Researcher: How does a nanobody grip a site where greasy side chains and exposed backbone lie among charged arginines? The target is a BON domain-containing protein from Planctomycetota.

Target sequence: MQQSSTSQPDASFAVQADSHRNTSDRESSQETAVIKRIRFAFSTNPKVRAFSAGLQVSLEGSRIVLQGQAPSEADRQSLTALIRQAGVLGQICNHVLVG

Starting nanobody: QVQLVESGGGLVQAGDSLRVSCAGSGFTSSIQAMGWFRQAPGKEREFVASITRDGFTFYADSVRGRFTISRDNAESMMYLQMNSLKPEDTAVYYCAALRGGIVFLDDPNGYNYWGQGTQVTVSS

Modeller: Here it relies mostly on CDR3, which lies along the target's G87–L89 loop and reaches a neighboring helix and strands, while CDR2 rests on target R84 through G87. Numbering is sequential along each chain, not by an antibody scheme. Nothing is measured in a lab: structures and outcomes alike are computed. Each variant is compared with the reference, the best design so far.

Researcher: Take A33W+F58T+I102N. Binder A33 grazes target L89, F58 covers target Q85, A86 and G87, and I102 nestles among target V34, L59, S62, R63 and I64. Should this go into affinity maturation?

Modeller: No, it is predicted to undermine binding badly, and no reliable complex emerges. A polar asparagine may suit that largely greasy patch poorly, but the three changes cannot be separated.

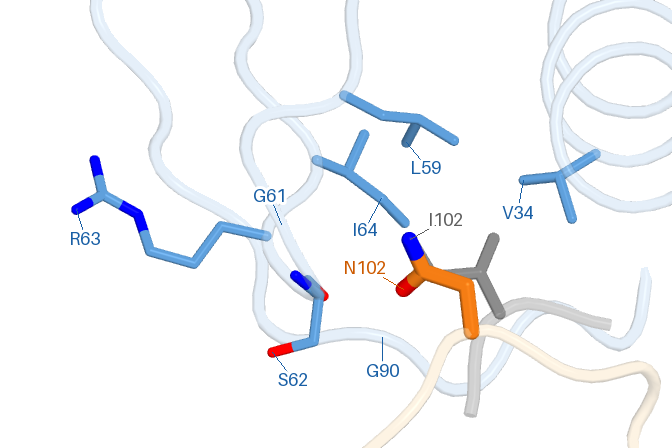
I102N near target V34, L59 and I64, with the old side chain gray, the new one orange and target residues blue. Here and below, any dashes link polar atoms that lie close in one sampled model; the description keeps to bonds found in a majority of the models.

Researcher: In Q32K+R53S+G110A, Q32 of CDR1 brushes target L89, while R53 and G110 have no stable partner. Which way does binding move?

Modeller: Upward in the prediction, so all three changes enter the reference. K32 still only brushes L89, and S53 and A110 make no lasting contact, so their contacts leave the gain unexplained.

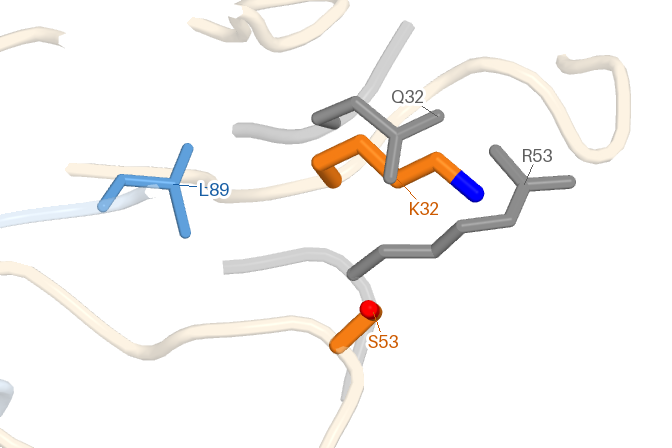
Q32K and R53S, with target L89.

Researcher: Now V103I. This CDR3 valine rests against target L89, and their backbones share a hydrogen bond. Would the swap improve our hit?

Modeller: No, it is a predicted setback. Isoleucine keeps both interactions, so there is no obvious cause; perhaps its extra carbon fits awkwardly.

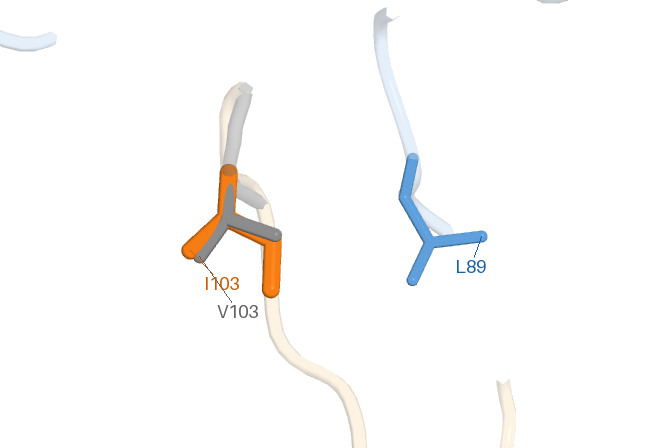
V103I beside target L89.

Researcher: Suppose someone swaps in F56W+I102F+F104W. F56 lies on target A81 and R84. I102 occupies its patch, now with a backbone hydrogen bond to target Q30, and F104 meets target A33, V34, R37 and V88. An upgrade?

Modeller: No, a large predicted downgrade, with no trustworthy pose. All three side chains grow, so crowding is plausible, though none can be singled out.

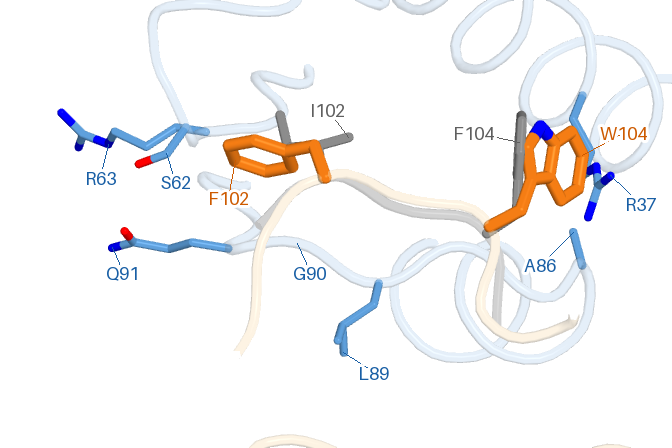
I102F and F104W laid onto the earlier pose, with target R37, S62, R63 and L89.

Researcher: L98 in CDR3 also leans on target L89. Does L98I belong in the maturation round?

Modeller: Yes, it is expected to boost binding, and the reference takes it on. I98 touches the same leucine. Branching closer to the backbone may improve the fit or steady the loop, though the contacts don't show it.

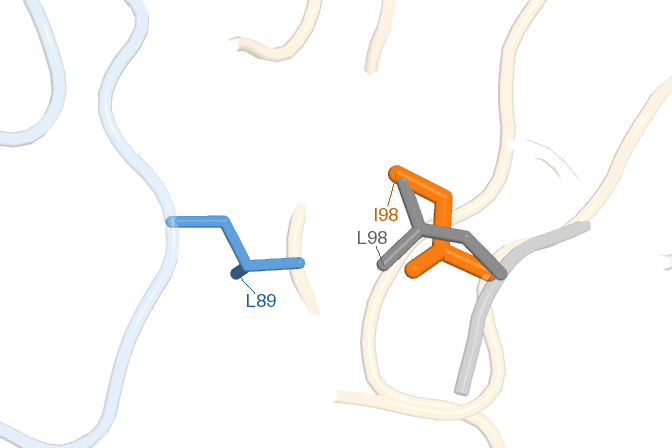
L98I by target L89, with the old binder laid onto the new pose.

Researcher: I102 has its Q30 hydrogen bond and its patch between target V34 and the strands. What direction does I102Y take us?

Modeller: Steeply downward for modelled binding. Tyrosine touches target L59, G61 and S62 but gives up V34, R63, I64 and the hydrogen bond. The long, flat ring probably cannot settle where the compact isoleucine does.

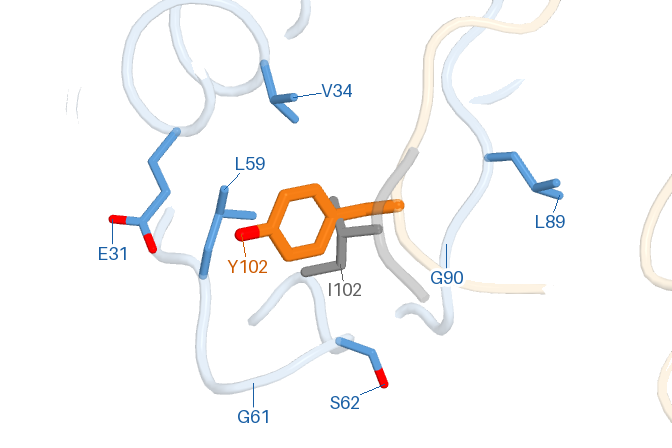
I102Y among target V34, L59, G61 and S62.

Researcher: With I98 in place, V103 still has its backbone bond and packing with target L89. Would V103I improve this reference?

Modeller: No, the predicted setback is large. The L89 interactions survive, but neighboring I102 loses its hydrogen bond to target Q30. The added bulk may nudge the loop out of position.

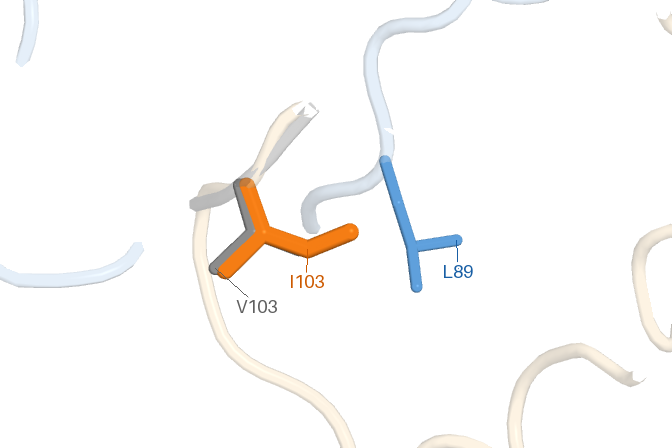
V103I against target L89.

Researcher: D106 in CDR3 forms a salt bridge with target R37. Would D106V be an upgrade?

Modeller: No, computed binding falls sharply. Valine finds no stable partner and the nanobody shifts. F104 gains target G87, but K32 and I98 leave target L89, and F56 leaves target A81. The charge pair likely helps hold the whole binder in register.

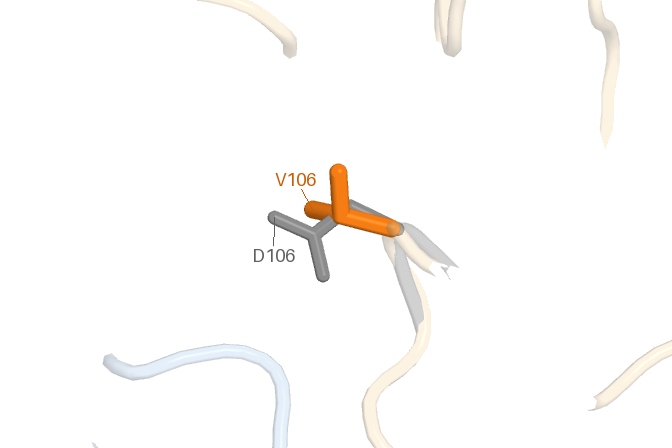
D106V, with the old binder laid onto the new pose and no target residue near enough to draw.

Researcher: G101 only skims target L89 and G90. Should G101A go forward into maturation?

Modeller: No, it seems to weaken predicted binding severely. Alanine makes the same faint contacts, yet the pose moves. Glycine can adopt backbone angles that other residues resist, and the turn leading into I102 may need that freedom.

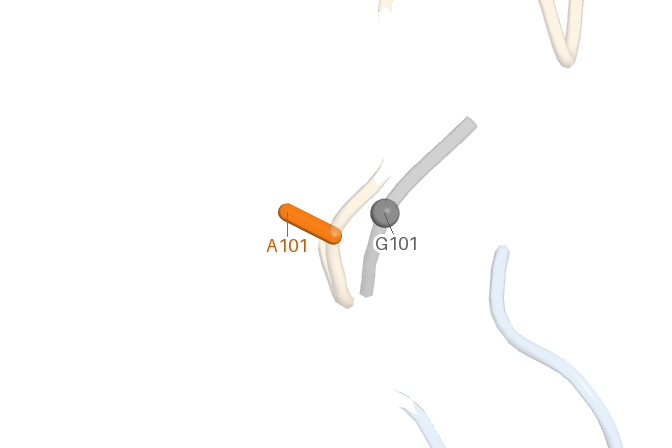
G101A, with no target residue near enough to draw.

Researcher: F104 spans target A33, V34, R37 and V88. Where does F104S send binding?

Modeller: Downward, by prediction. Serine touches R37 and hydrogen-bonds to it, but abandons the other three. The pose shifts, costing F56 its contact with target A81, F58 its contact with target Q85, and I102 its Q30 bond. One polar link apparently cannot replace the hydrophobic cover.

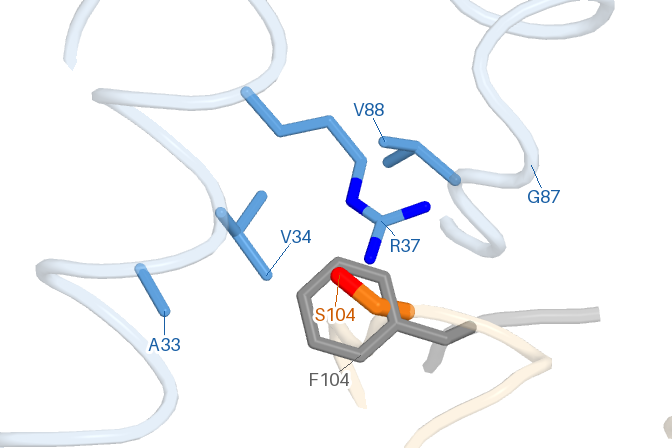
F104S near target A33, V34, R37 and V88.

Researcher: Consider T52Q+G101N+D106Y. T52 in CDR2 sits on target L89, G101 skims L89 and G90, and D106 pairs with target R37. Would this improve our hit?

Modeller: No, it is modelled as a major setback. Q52 keeps L89 and adds a hydrogen bond to target R84, and F56 trades target A81 for Q85. N101 only grazes L89, while Y106 lies on target G87 with no salt bridge. Replacing the glycine and replacing the aspartate each score poorly alone, so either could contribute.

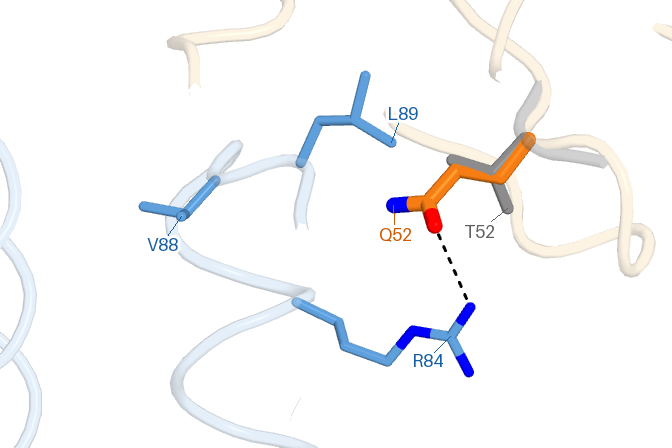
T52Q with target R84, V88 and L89, the old binder laid onto the new pose.

Researcher: Suppose we use T52D+I98R+L105F. T52 and I98 both contact target L89. L105 lies over target G87 and L89, with a backbone-to-backbone hydrogen bond to G87. Is that an upgrade?

Modeller: No, a steep predicted downgrade without a credible complex. Surrounding a leucine with two new charges could be costly, as could the larger ring, but their effects are entangled.

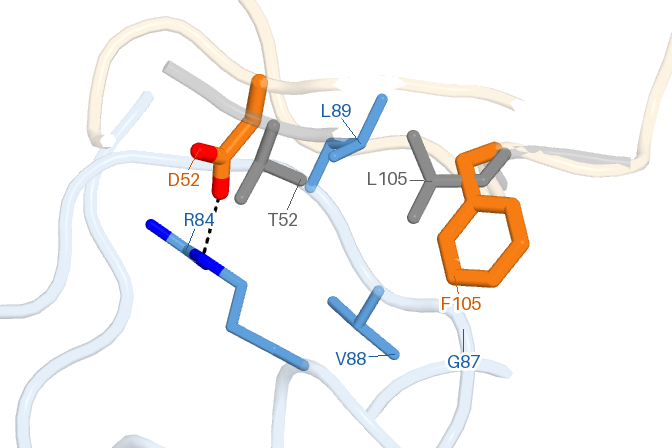
L105F and T52D, with target R84, G87, V88 and L89.

Researcher: Next is Y59T+I102R+D106Y. Binder Y59 has no regular partner, I102 holds its patch and Q30 bond, and D106 bridges to target R37. One for maturation?

Modeller: No, expected binding drops heavily, and the pose is unresolved. The variant brings positive charge to a greasy patch and removes R37's acidic partner. Both are plausible liabilities, neither isolated here.

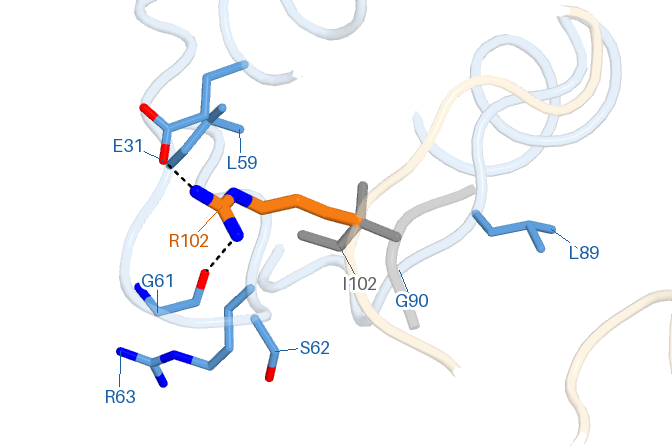
I102R near target E31, L59, S62 and R63.

Researcher: In F58T+Y59S+L105F, F58 covers target Q85 through G87, binder Y59 makes no lasting contact, and L105 holds target G87 and L89. Which direction?

Modeller: Far downward in the prediction. T58 and S59 make no stable contact. F105 keeps its backbone bond and spreads onto target R84 and V88, but the binder moves. F56 trades target A81 for Q85, K32 leaves L89, and the D106 salt bridge breaks. Losing one ring or accommodating the other could drive the shift.

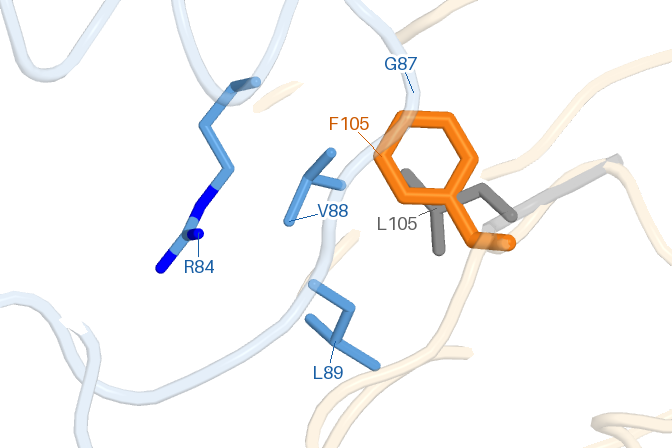
L105F with target R84, G87, V88 and L89, the old binder laid onto the new pose.

Researcher: What about A33W+T52N+Y59H? Binder A33 and T52 both rest on target L89, and Y59 has no steady partner. Would it improve on the reference?

Modeller: No, it is a severe computed setback, with no dependable pose. Tryptophan may overfill the space beside L89, but both variants containing it carry other changes.

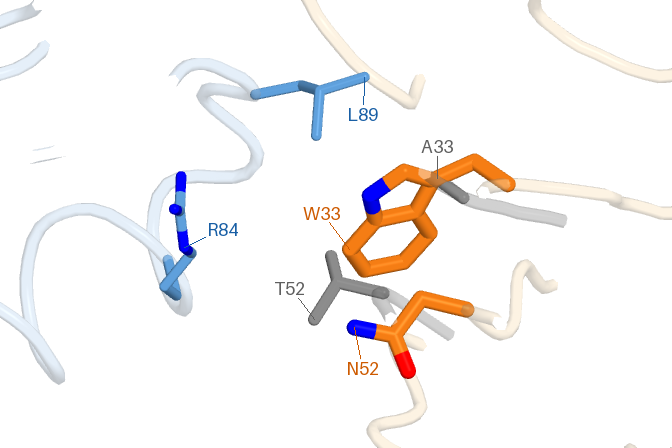
A33W and T52N, with target R84 and L89.

Researcher: Suppose someone makes Y59P+F104Y+L105A. Binder Y59 is again without a partner, F104 spans target A33, V34, R37 and V88, and L105 holds target G87 and L89. An upgrade?

Modeller: No, a large downgrade is predicted. P59 has no stable contact, Y104 loses target A33, and A105 keeps its partners with a much smaller side chain. K32 and T52 leave L89, and F58 leaves target Q85. Thinner packing, the added hydroxyl or backbone strain from proline could each be responsible.

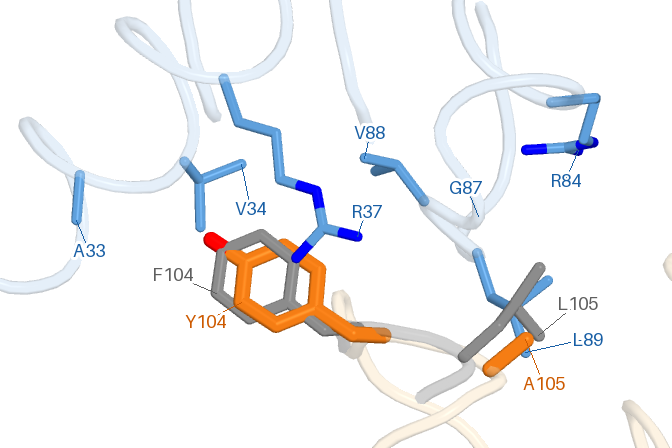
F104Y and L105A, with target A33, V34, R37 and the G87–L89 loop.

Researcher: Starting from those same four F104 contacts, should F104L go into maturation?

Modeller: Yes, it is predicted to strengthen binding and joins the reference. Leucine keeps target A33, V34 and R37 but releases V88. Also gone are binder D54's salt bridge with target R84, F56's contact with target A81 and I102's Q30 bond, so the contacts don't explain the gain. Leucine may fit the helix more comfortably than a ring while keeping the hydrophobic cover that serine lacks.

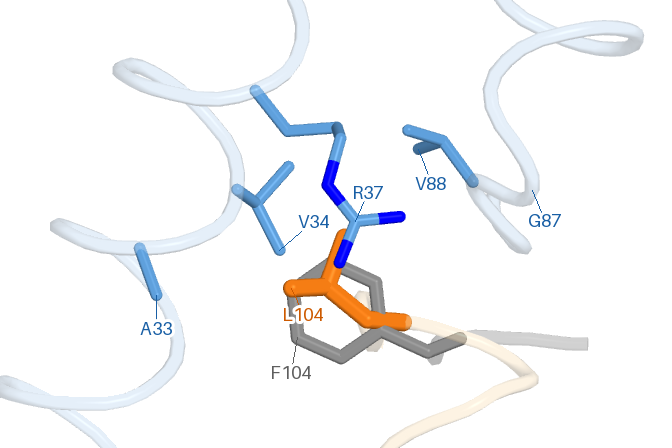
F104L near target A33, V34, R37 and V88.

Researcher: Beside L104, I102 still meets target V34, L59, S62, R63 and I64. Which way does I102Y go now?

Modeller: Predicted binding deteriorates, though less than before. Tyrosine keeps all but V34, and both touches and hydrogen-bonds to target E31. Losing V34 is common to both tyrosine variants, suggesting that isoleucine's fit matters more than a new polar bond.

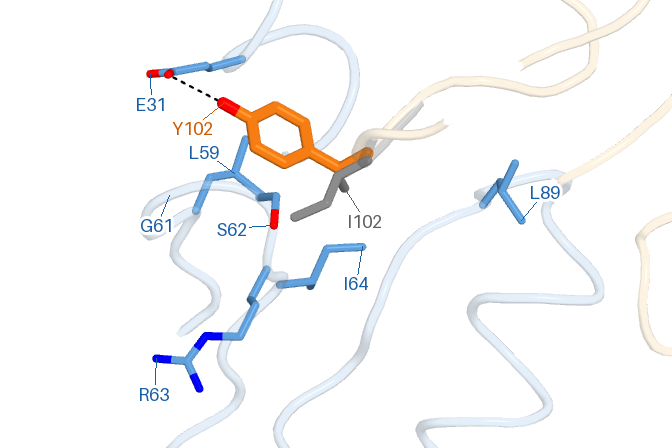
I102Y with target E31, L59, S62, R63 and I64, the old binder laid onto the new pose.

Researcher: N109 in CDR3 lightly brushes target R26 and Q30. Would N109L improve our hit?

Modeller: No, it is a lateral move in predicted binding, so N109 stays. Leucine makes no lasting contact, while F56 picks up target Q85. This position probably lies too far out to matter much.

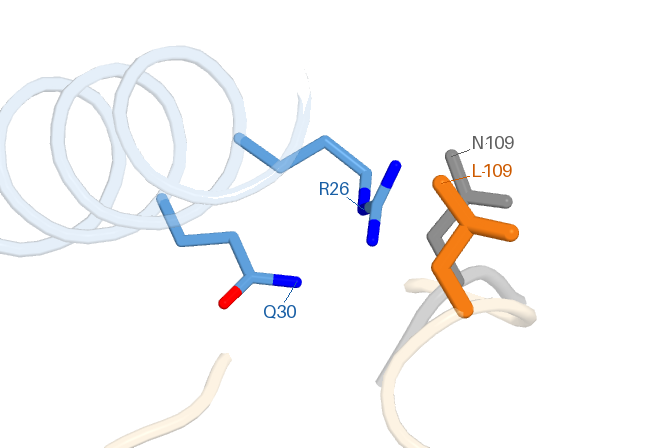
N109L with target R26 and Q30.

Researcher: Which design comes out best overall?

Modeller: The one carrying Q32K+R53S+L98I+F104L+G110A. It has a confidently modelled interface and is predicted to bind far better than the start.

Final nanobody: QVQLVESGGGLVQAGDSLRVSCAGSGFTSSIKAMGWFRQAPGKEREFVASITSDGFTFYADSVRGRFTISRDNAESMMYLQMNSLKPEDTAVYYCAAIRGGIVLLDDPNAYNYWGQGTQVTVSS

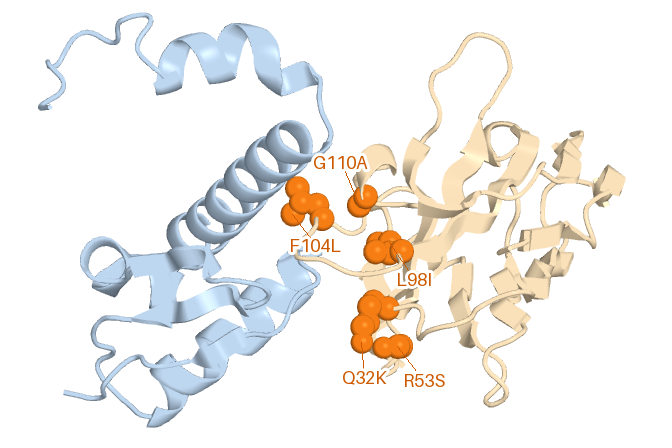
The final complex, with the target pale blue, the binder pale orange and side chains that differ from the start as orange spheres.

Researcher: So what does this target want from a binder?

Modeller: The predictions favor a CDR3 with closely fitted aliphatic side chains. V103 and L105 pair their backbones with target L89 and G87, while I98 and T52 help enclose L89. I102 fills the patch around target V34, L59 and I64, and L104 covers target A33, V34 and R37. Glycine is preferred at 101, probably for the turn, and aspartate at 106 for the salt bridge to R37. In CDR2, F56 and F58 cover target R84 through G87, although neither is changed alone.

The predictions disfavor tyrosine at 102, even one extra carbon at 103, a small polar residue at 104, and replacing G101 or D106. Combinations that bring large rings or new charges close to L89 also fare poorly, with less certain blame. A new hydrogen bond does not rescue the variants that disturb this core, so fit appears to count for more than added contacts.